The surface that the binder covered was a patch of helices and connecting loops, with hydrophobic side chains lying among charged ones. It belonged to a DNA-binding XRE family transcriptional regulator from Pectinatus, of which this sequence may be a single domain.

Target: MNIIEEKRLRLGLTQKQLADKIGVDRTTVGKWELGISIPRIEKLLILAKTLDCSIEDIYSCQKERLHT

The starting design was a 94-residue minibinder: HSVEIEEGAFEYEKKSKKRRIVRGAVKTKSGRYYKGRADIRFENGEWVLDAELSRVSKKEFERAAKKAAAAKPPSPAERLFAYNLFAYMVSRQQ

Structure prediction before any mutation:
């Protein structure tokens, strides 16, 4: 389970509710949780606050594909 | 148009649970070189970013990249964050 999905579910939020809190479409949250896309920095900072997790934790499930 | 970083070297310091200092030197795919510093703090219930970025010469980039490479390497997660952070910082200057 992706950390965004895990934390969202622990807060009792739907994808839509999380999306509304971040200011993105529900499908964007879906893509983040599937690992299809990575949150941009401005959304990442809000996401870390909203999910009460560290900035690095959101990226900890991602491989370093862009630099390797 | 999003900014794509072709090459980057970073120094990543977790000062505390609520503060990061990230220094970096990057080359964009467009062939421009930048050097910068980001101070990221959790204050009053929000993460805030205080960033400085300068366009630099290739020679200056190479010097900064060599210095960063001699320092403690960032973890994979830290490197990915630094990469996206600097892409964002460069995009804000355009």
């Amino acid at each position: 389970m992706n950390i965004i999905e895990e934390k969202r579910l622990r807060l009792g939020l739907t994808q839509k509710q999380l999306a509304d809190k971040i200011g993105v479409d529900r499908t964007t949250v879906g893509k983040w949780e599937l690992g299809i896309s990575i949150p941009r920095i401005e959304k990442l900072l809000i996401l870390a606050k909203t999910l009460d997790c560290s900035i690095e934790d959101i990226y900890s499930c991602q491989k370093e594909r862009l630099h390797t | 148009h999003s900014v794509e970083i072709e090459e980057g070297a970073f120094e990543y310091e977790k000062k505390s649970k609520k503060r990061r200092i990230v220094r970096g030197a990057v080359k964009t795919k467009s062939g421009r070189y930048y050097k910068g510093r980001a101070d990221i703090r959790f204050e009053n219930g929000e993460w805030v970013l205080d960033a400085e970025l300068s366009r630099v010469s290739k020679k200056e980039f190479e010097r900064a990249a060599k210095k960063a490479a001699a320092a403690k390497p960032p973890s994979p997660a830290e490197r990915l964050f630094a990469y996206n952070l600097f892409a964002y910082m460069v995009s804000r200057q355009q």

All structures and binding effects described here were predicted by computation, and none was measured in a laboratory.

The binder's second helix lay against target residues including Ile41 and Tyr59, while its strands reached the target's Leu45, Lys49, Ile55 and Glu56. At each step, a script made one or two replacements in the incumbent, the best binder so far.

## Step 1: Phe42Trp and Asn84Trp

Binder Phe42, on strand 3, rested against target Lys49, while Asn84, on helix 2, grazed target Ile38, Ile41 and Tyr59. Modeling suggested that, when both became tryptophan, the binder lost affinity. No reliable bound arrangement emerged, and the pair was dropped. Either bulky ring may have crowded the interface.

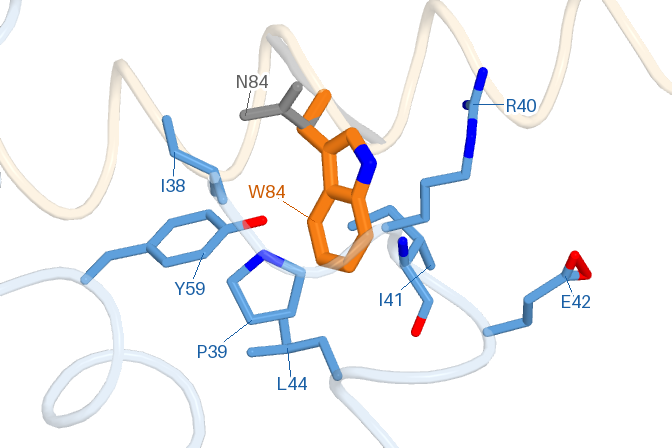
Asn84Trp laid onto the earlier design's pose, with the old side chain gray, the new one orange, and target residues including Ile38, Ile41 and Tyr59 blue. The close-ups each come from a single predicted structure, whose polar contacts are dashed; the text follows the consensus of the predictions, so the two can differ.

## Step 2: Ser2Leu and Leu85Tyr

Binder Ser2, in a loop, had no lasting target contact, and Leu85, on helix 2, leaned on target Ile41. The binder bearing both replacements was predicted to engage the target less tightly than the incumbent. It could not be placed with confidence and was discarded. Tyrosine may have been too large beside Ile41, although its effect was not isolated.

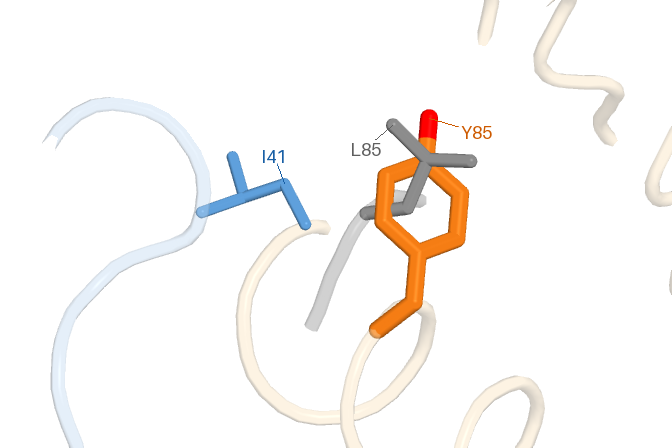
Leu85Tyr beside target Ile41.

## Step 3: Glu46Ala

Binder Glu46, on strand 4, lay against target Lys49 and formed a salt bridge with it. The alanine variant was no different from the incumbent in predicted binding and was not kept. Alanine made no steady contact, which suggested that the long, flexible glutamate's bridge had been worth little.

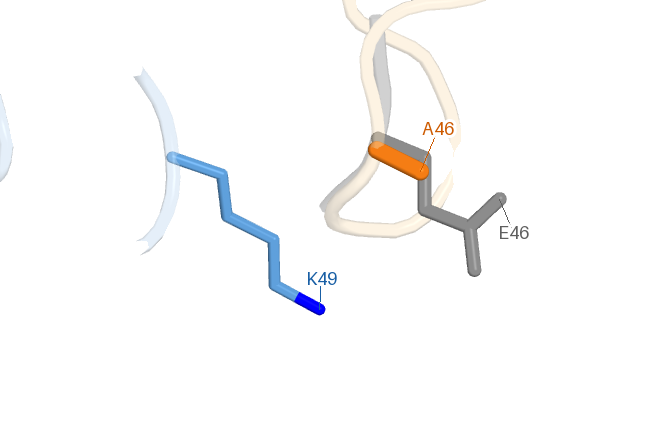
Glu46Ala beside target Lys49.

## Step 4: Lys18Tyr

Lys18 sat in a binder loop without a regular partner on the target. With tyrosine there, computed binding was preserved, and the incumbent stayed. The tyrosine found no partner either. Elsewhere, binder Tyr88 gained a hydrogen bond to target Glu42, with no evident benefit.

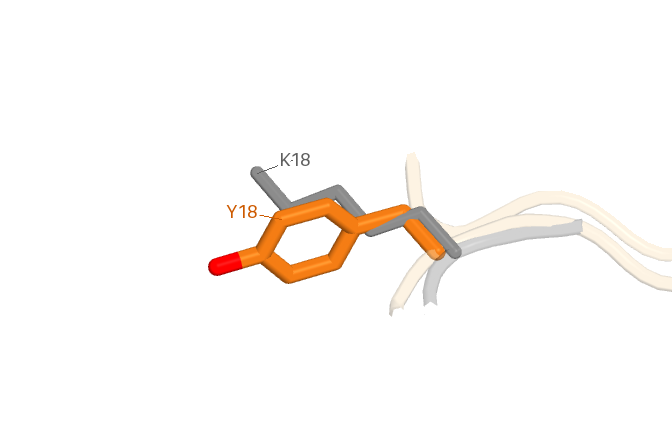
Lys18Tyr, with no target residue near enough to draw.

## Step 5: Ser2Pro and Asn84His

Binder Ser2 had no steady contact, and Asn84 only brushed target Ile38, Ile41 and Tyr59. Modeling suggested that, upon these replacements, the binder gained affinity, and it became the incumbent.

Pro2 remained unengaged, but His84 settled against target Ile38, Arg40, Ile41 and Tyr59, hydrogen-bonding to the last. Binder Ala77 also met target Tyr59, and binder Tyr88 hydrogen-bonded to target Glu42. Histidine's compact polar ring plausibly filled space that asparagine left open, without tryptophan's bulk, though this step alone could not assign the credit.

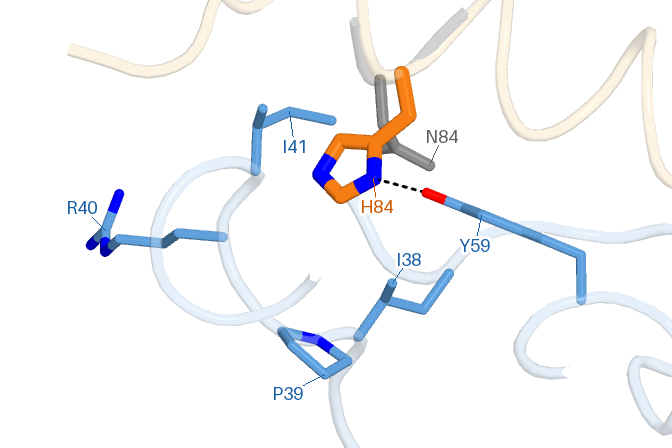
Asn84His among target Ile38, Pro39, Arg40, Ile41 and Tyr59.

## Step 6: Leu85Ile

Binder Leu85 rested on target Ile41. The binder bearing isoleucine was expected to engage the target about as tightly as the incumbent, which stayed. Ile85 kept the contact, although binder Phe81 lost its packing against target Leu44. The site apparently accepted either branching pattern in a hydrophobic side chain of this size.

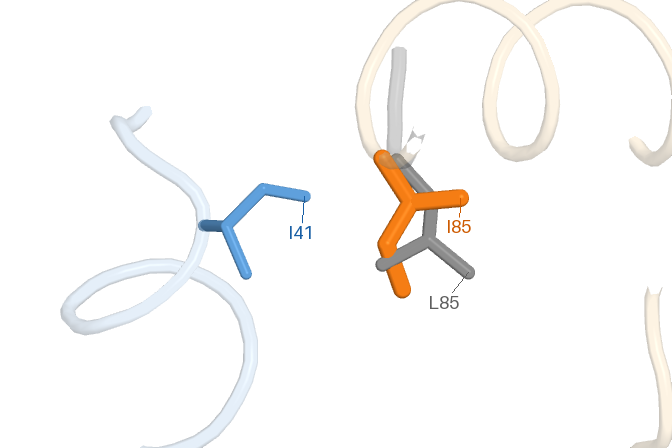
Leu85Ile beside target Ile41.

## Step 7: Leu80Ile and Arg92Lys

On binder helix 2, Leu80 touched target Tyr59 and Gln62, while Arg92 had no stable contact. The double variant was a weaker predicted binder than the incumbent and was set aside. Lys92 stayed unengaged, Ile80 kept only target Tyr59, and binder His84 lost its hydrogen bond to that tyrosine. Branching nearer the backbone may have spoiled the fit at position 80.

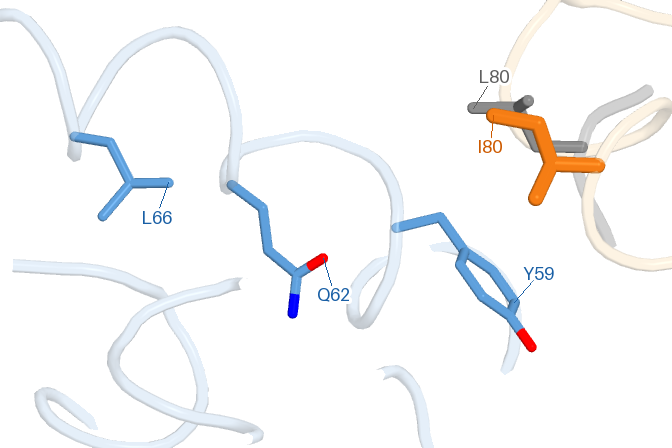
Leu80Ile with target Tyr59, Gln62 and Leu66.

## Step 8: Gly45Asp and Leu80Trp

Binder Gly45, in a loop, skimmed target Lys49, and Leu80 lay against target Tyr59 and Gln62. In this mutant, predicted binding was greatly diminished, so neither replacement was kept.

Asp45 packed against target Lys49 and formed a salt bridge, while Trp80 traded leucine's partners for target Ile38 and Leu66. Binder His84 lost its hydrogen bond to target Tyr59, and binder Tyr12 its packing on target Glu56. The rearrangement seemingly cost more than was gained from the bridge or from separating the like charges of binder Glu78 and target Glu56.

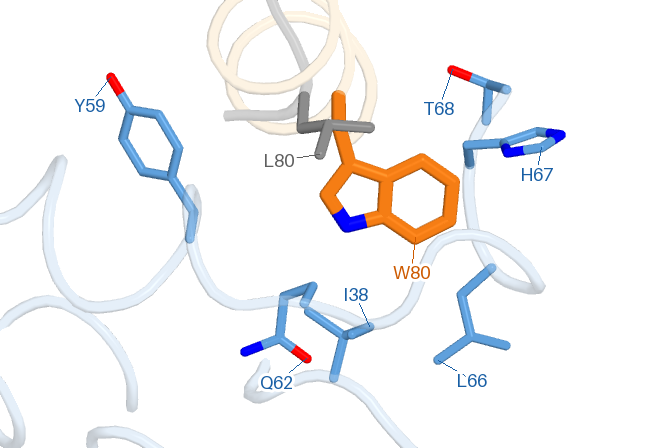
Leu80Trp with target residues including Ile38, Tyr59, Gln62 and Leu66.

## Step 9: Trp47Met and Leu80Tyr

Binder Trp47, on strand 4, spanned target Leu45, Lys49 and Ile55, while Leu80 met target Tyr59 and Gln62. Modeling suggested that, with both replaced, the binder lost a great deal of affinity. No dependable complex emerged, and the incumbent stood. Methionine may have failed to cover the surface under tryptophan's broad ring, or position 80 may have been too cramped for an aromatic side chain.

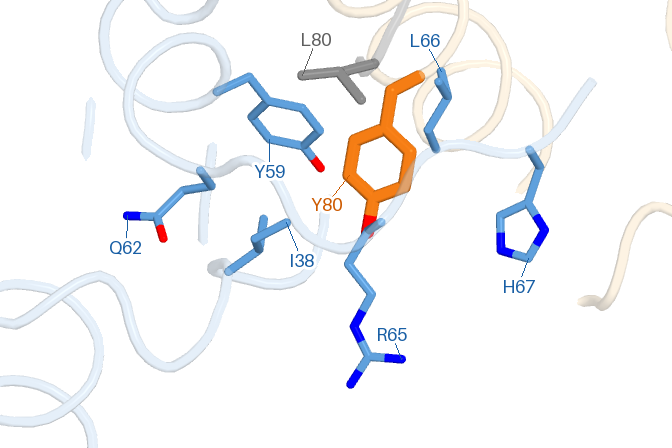
Leu80Tyr with target residues including Ile38, Tyr59 and Gln62.

## Step 10: Lys14Leu and Glu46Asp

Binder Lys14, on strand 1, scarcely reached target Glu56, and in this incumbent Glu46 had no steady target contact. The binder bearing both replacements was predicted to engage the target more tightly than the incumbent, and took its place.

Leu14 still only grazed target Glu56, but Asp46 formed a salt bridge with target Lys49, which also hydrogen-bonded to the backbone of binder Gly45. Binder Glu78 no longer sat close to target Glu56. The shorter acid may have held the lysine in a better position, although the two replacements were not separated.

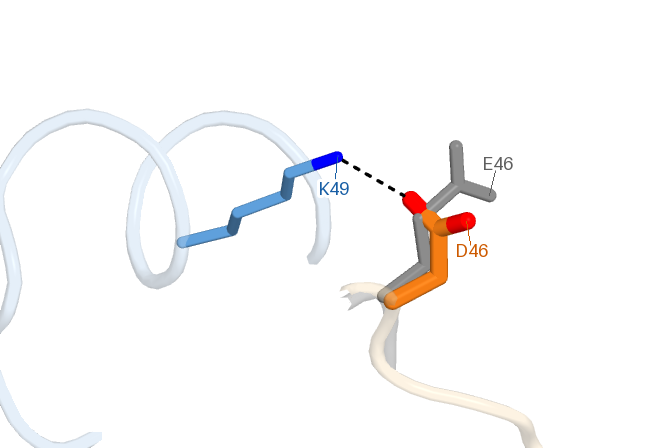
Glu46Asp beside target Lys49.

## Step 11: Gly45Asp and Phe81Trp

The backbone of binder Gly45 hydrogen-bonded to target Lys49, and Phe81, on helix 2, nestled among target Ile41, Leu44, Ile55 and Tyr59. This variant was computed to be a far weaker binder than the incumbent and was dropped. Both new residues kept the old partners, so the contacts did not explain the loss. Loop strain or crowding by the larger ring remained possible.

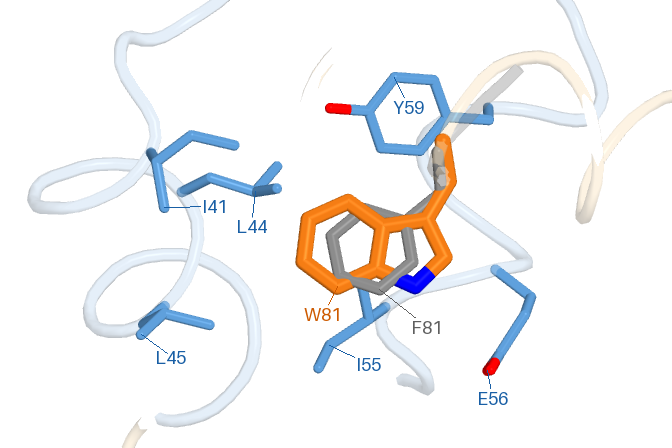
Phe81Trp among target residues including Ile41, Leu44, Ile55 and Tyr59.

## Step 12: Arg20Asn

Binder Arg20, on strand 2, formed a salt bridge with target Glu56. In the asparagine mutant, predicted binding was enhanced, and the replacement was carried forward.

Asn20 only brushed target Ile55 and Tyr59. However, binder Tyr12 left target Glu56 to pack against and hydrogen-bond with target Tyr59, while binder Leu14 settled onto that glutamate. Binder Phe42 lost its packing on target Lys49. Removing the long arginine probably let its neighbors find a fit worth more than the salt bridge.

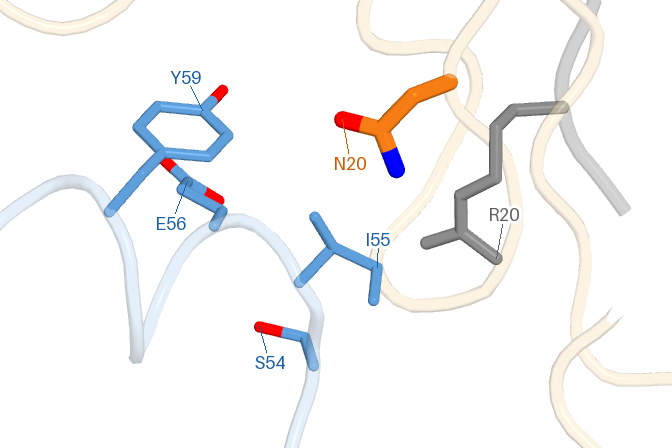
Arg20Asn with target Ser54, Ile55, Glu56 and Tyr59.

## Step 13: Asp46Tyr

Binder Asp46 held target Lys49 through packing and a salt bridge. Modeling suggested that, upon Asp46Tyr, the binder lost affinity sharply. The variant had no convincing placement on the target and was rejected. Since alanine had been tolerated here in an earlier design, tyrosine's bulk may have mattered beyond the lost charge.

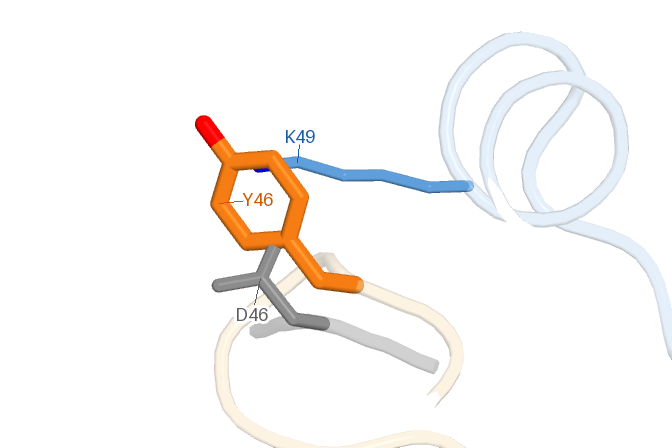
Asp46Tyr laid onto the earlier design's pose, beside target Lys49.

## Step 14: Ile40Val

Binder Ile40, on strand 3, pressed against target Ile55. With valine, the binder was expected to engage the target less tightly than the incumbent, so isoleucine stayed. Val40 merely skimmed target Leu45 and Ile55, although binder Leu80 gained contact with target Ile38. Removing a single carbon probably loosened the hydrophobic packing.

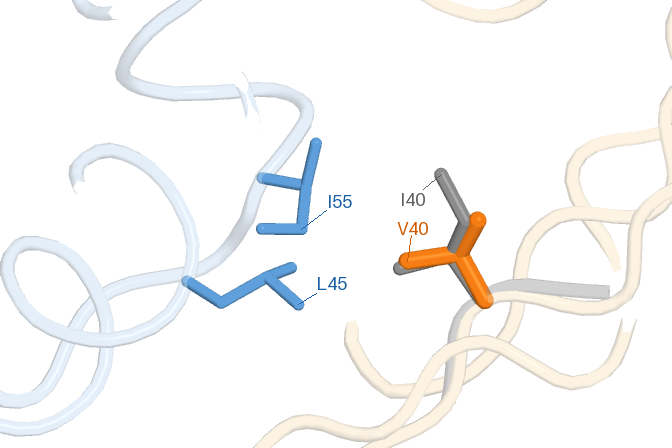
Ile40Val with target Leu45 and Ile55.

## Step 15: Glu78Trp

Binder Glu78, on helix 2, lay against target Tyr59. The tryptophan variant was a much weaker predicted binder than the incumbent and was discarded. Trp78 leaned on target Glu56 instead. Binder Ile40 and Ala77 lost their packing on target Ile55 and Tyr59, respectively, and binder His84 lost the hydrogen bond it by now made to the backbone of target Pro39. The large ring may have wedged the surfaces apart.

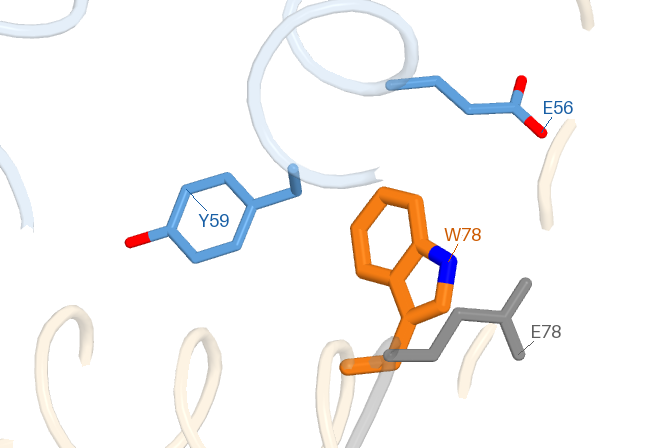
Glu78Trp with target Glu56 and Tyr59.

## Step 16: His84Asn

Binder His84 touched target Ile38 and Ile41 and hydrogen-bonded to the backbone of target Pro39. With the original asparagine restored, modeled binding was diminished, and histidine was retained. Asn84 lacked the bond and hardly reached either isoleucine. Because binder Pro2 remained, this step isolated a contribution from histidine, probably through its combination of packing and hydrogen bonding.

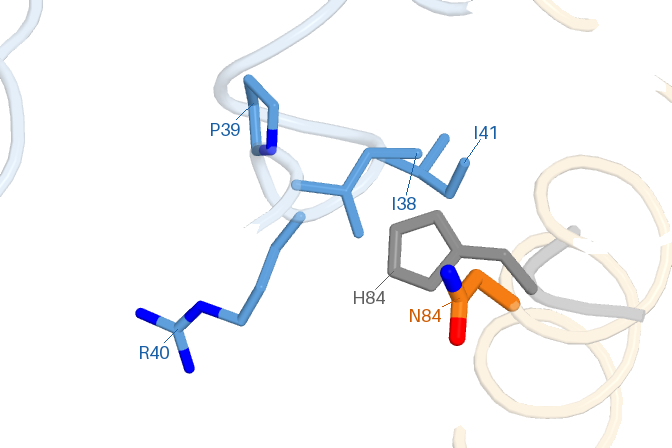
His84Asn with target Ile38, Pro39, Arg40 and Ile41.

## Step 17: Glu78Val and Leu85Met

Binder Glu78 rested on target Tyr59, and Leu85 on target Ile41. Modeling suggested a large loss of affinity upon these replacements, and neither was kept. Met85 preserved its contact, but Val78 had no steady partner, and binder Ile40, Ala77 and His84 lost the same interactions as with Glu78Trp. That resemblance pointed toward position 78 without clearing the methionine.

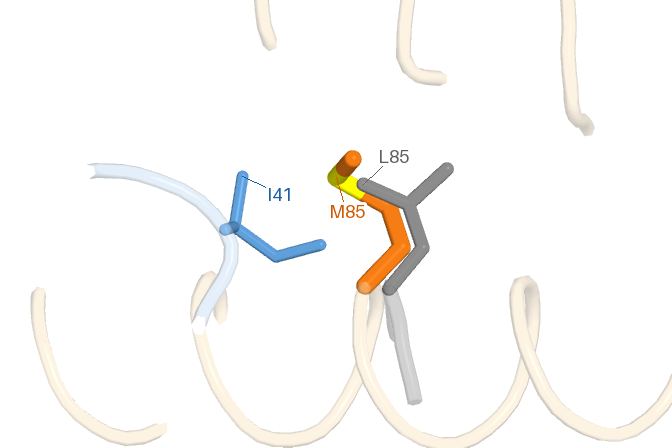
Leu85Met beside target Ile41.

## Step 18: Leu14Ser

Binder Leu14 lay against target Glu56. The binder bearing serine was predicted to engage the target far less tightly than the incumbent, which stood. Ser14 hydrogen-bonded to the glutamate, but a bond competing with water was probably poor compensation for leucine's packing.

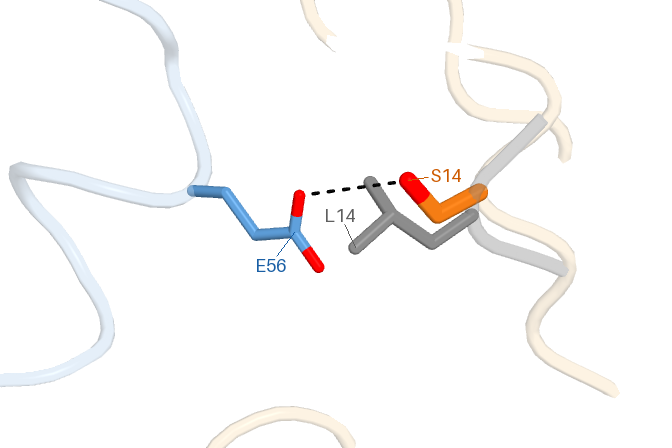
Leu14Ser beside target Glu56.

## The resulting design

The best design came from step 12 and carried Ser2Pro, Lys14Leu, Arg20Asn, Glu46Asp and Asn84His. It was predicted to bind far better than the starting design, with a confidently modeled interface.

Final sequence: HPVEIEEGAFEYELKSKKRNIVRGAVKTKSGRYYKGRADIRFENGDWVLDAELSRVSKKEFERAAKKAAAAKPPSPAERLFAYHLFAYMVSRQQ

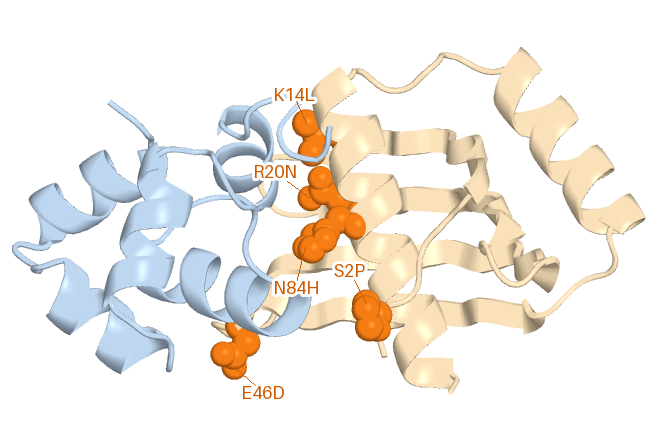
The final complex, with the target pale blue, the binder pale orange, and side chains that differ from the start as orange spheres.

The predictions favored a closely fitted hydrophobic center. Binder Phe81 sat among target Ile41, Leu44, Ile55 and Tyr59, while binder Trp47 covered target Leu45, Ala48, Lys49, Ser54 and Ile55 and hydrogen-bonded to the backbone of target Cys53. Isoleucine served better than valine at binder position 40, and either leucine or isoleucine suited position 85, which shared target Ile41 with binder Tyr88.

Around that center, the favored binder had histidine at 84 for the target's Ile38 to Ile41 stretch, a short acid at 46 for target Lys49, and leucine at 14 against target Glu56. Asparagine was preferred to arginine at binder position 20, with the binder's Tyr12, Ala77 and Glu78 gathered around target Tyr59.

The predictions argued against large aromatic rings at binder positions 46 and 78, and against shrinking its Leu14, Ile40 or His84. Replacing binder Gly45, Trp47, Leu80 or Phe81, or putting large rings at 84 or 85, also fared poorly, though only in paired replacements. Overall, they favored preserving snug packing over trading it for an extra salt bridge or hydrogen bond.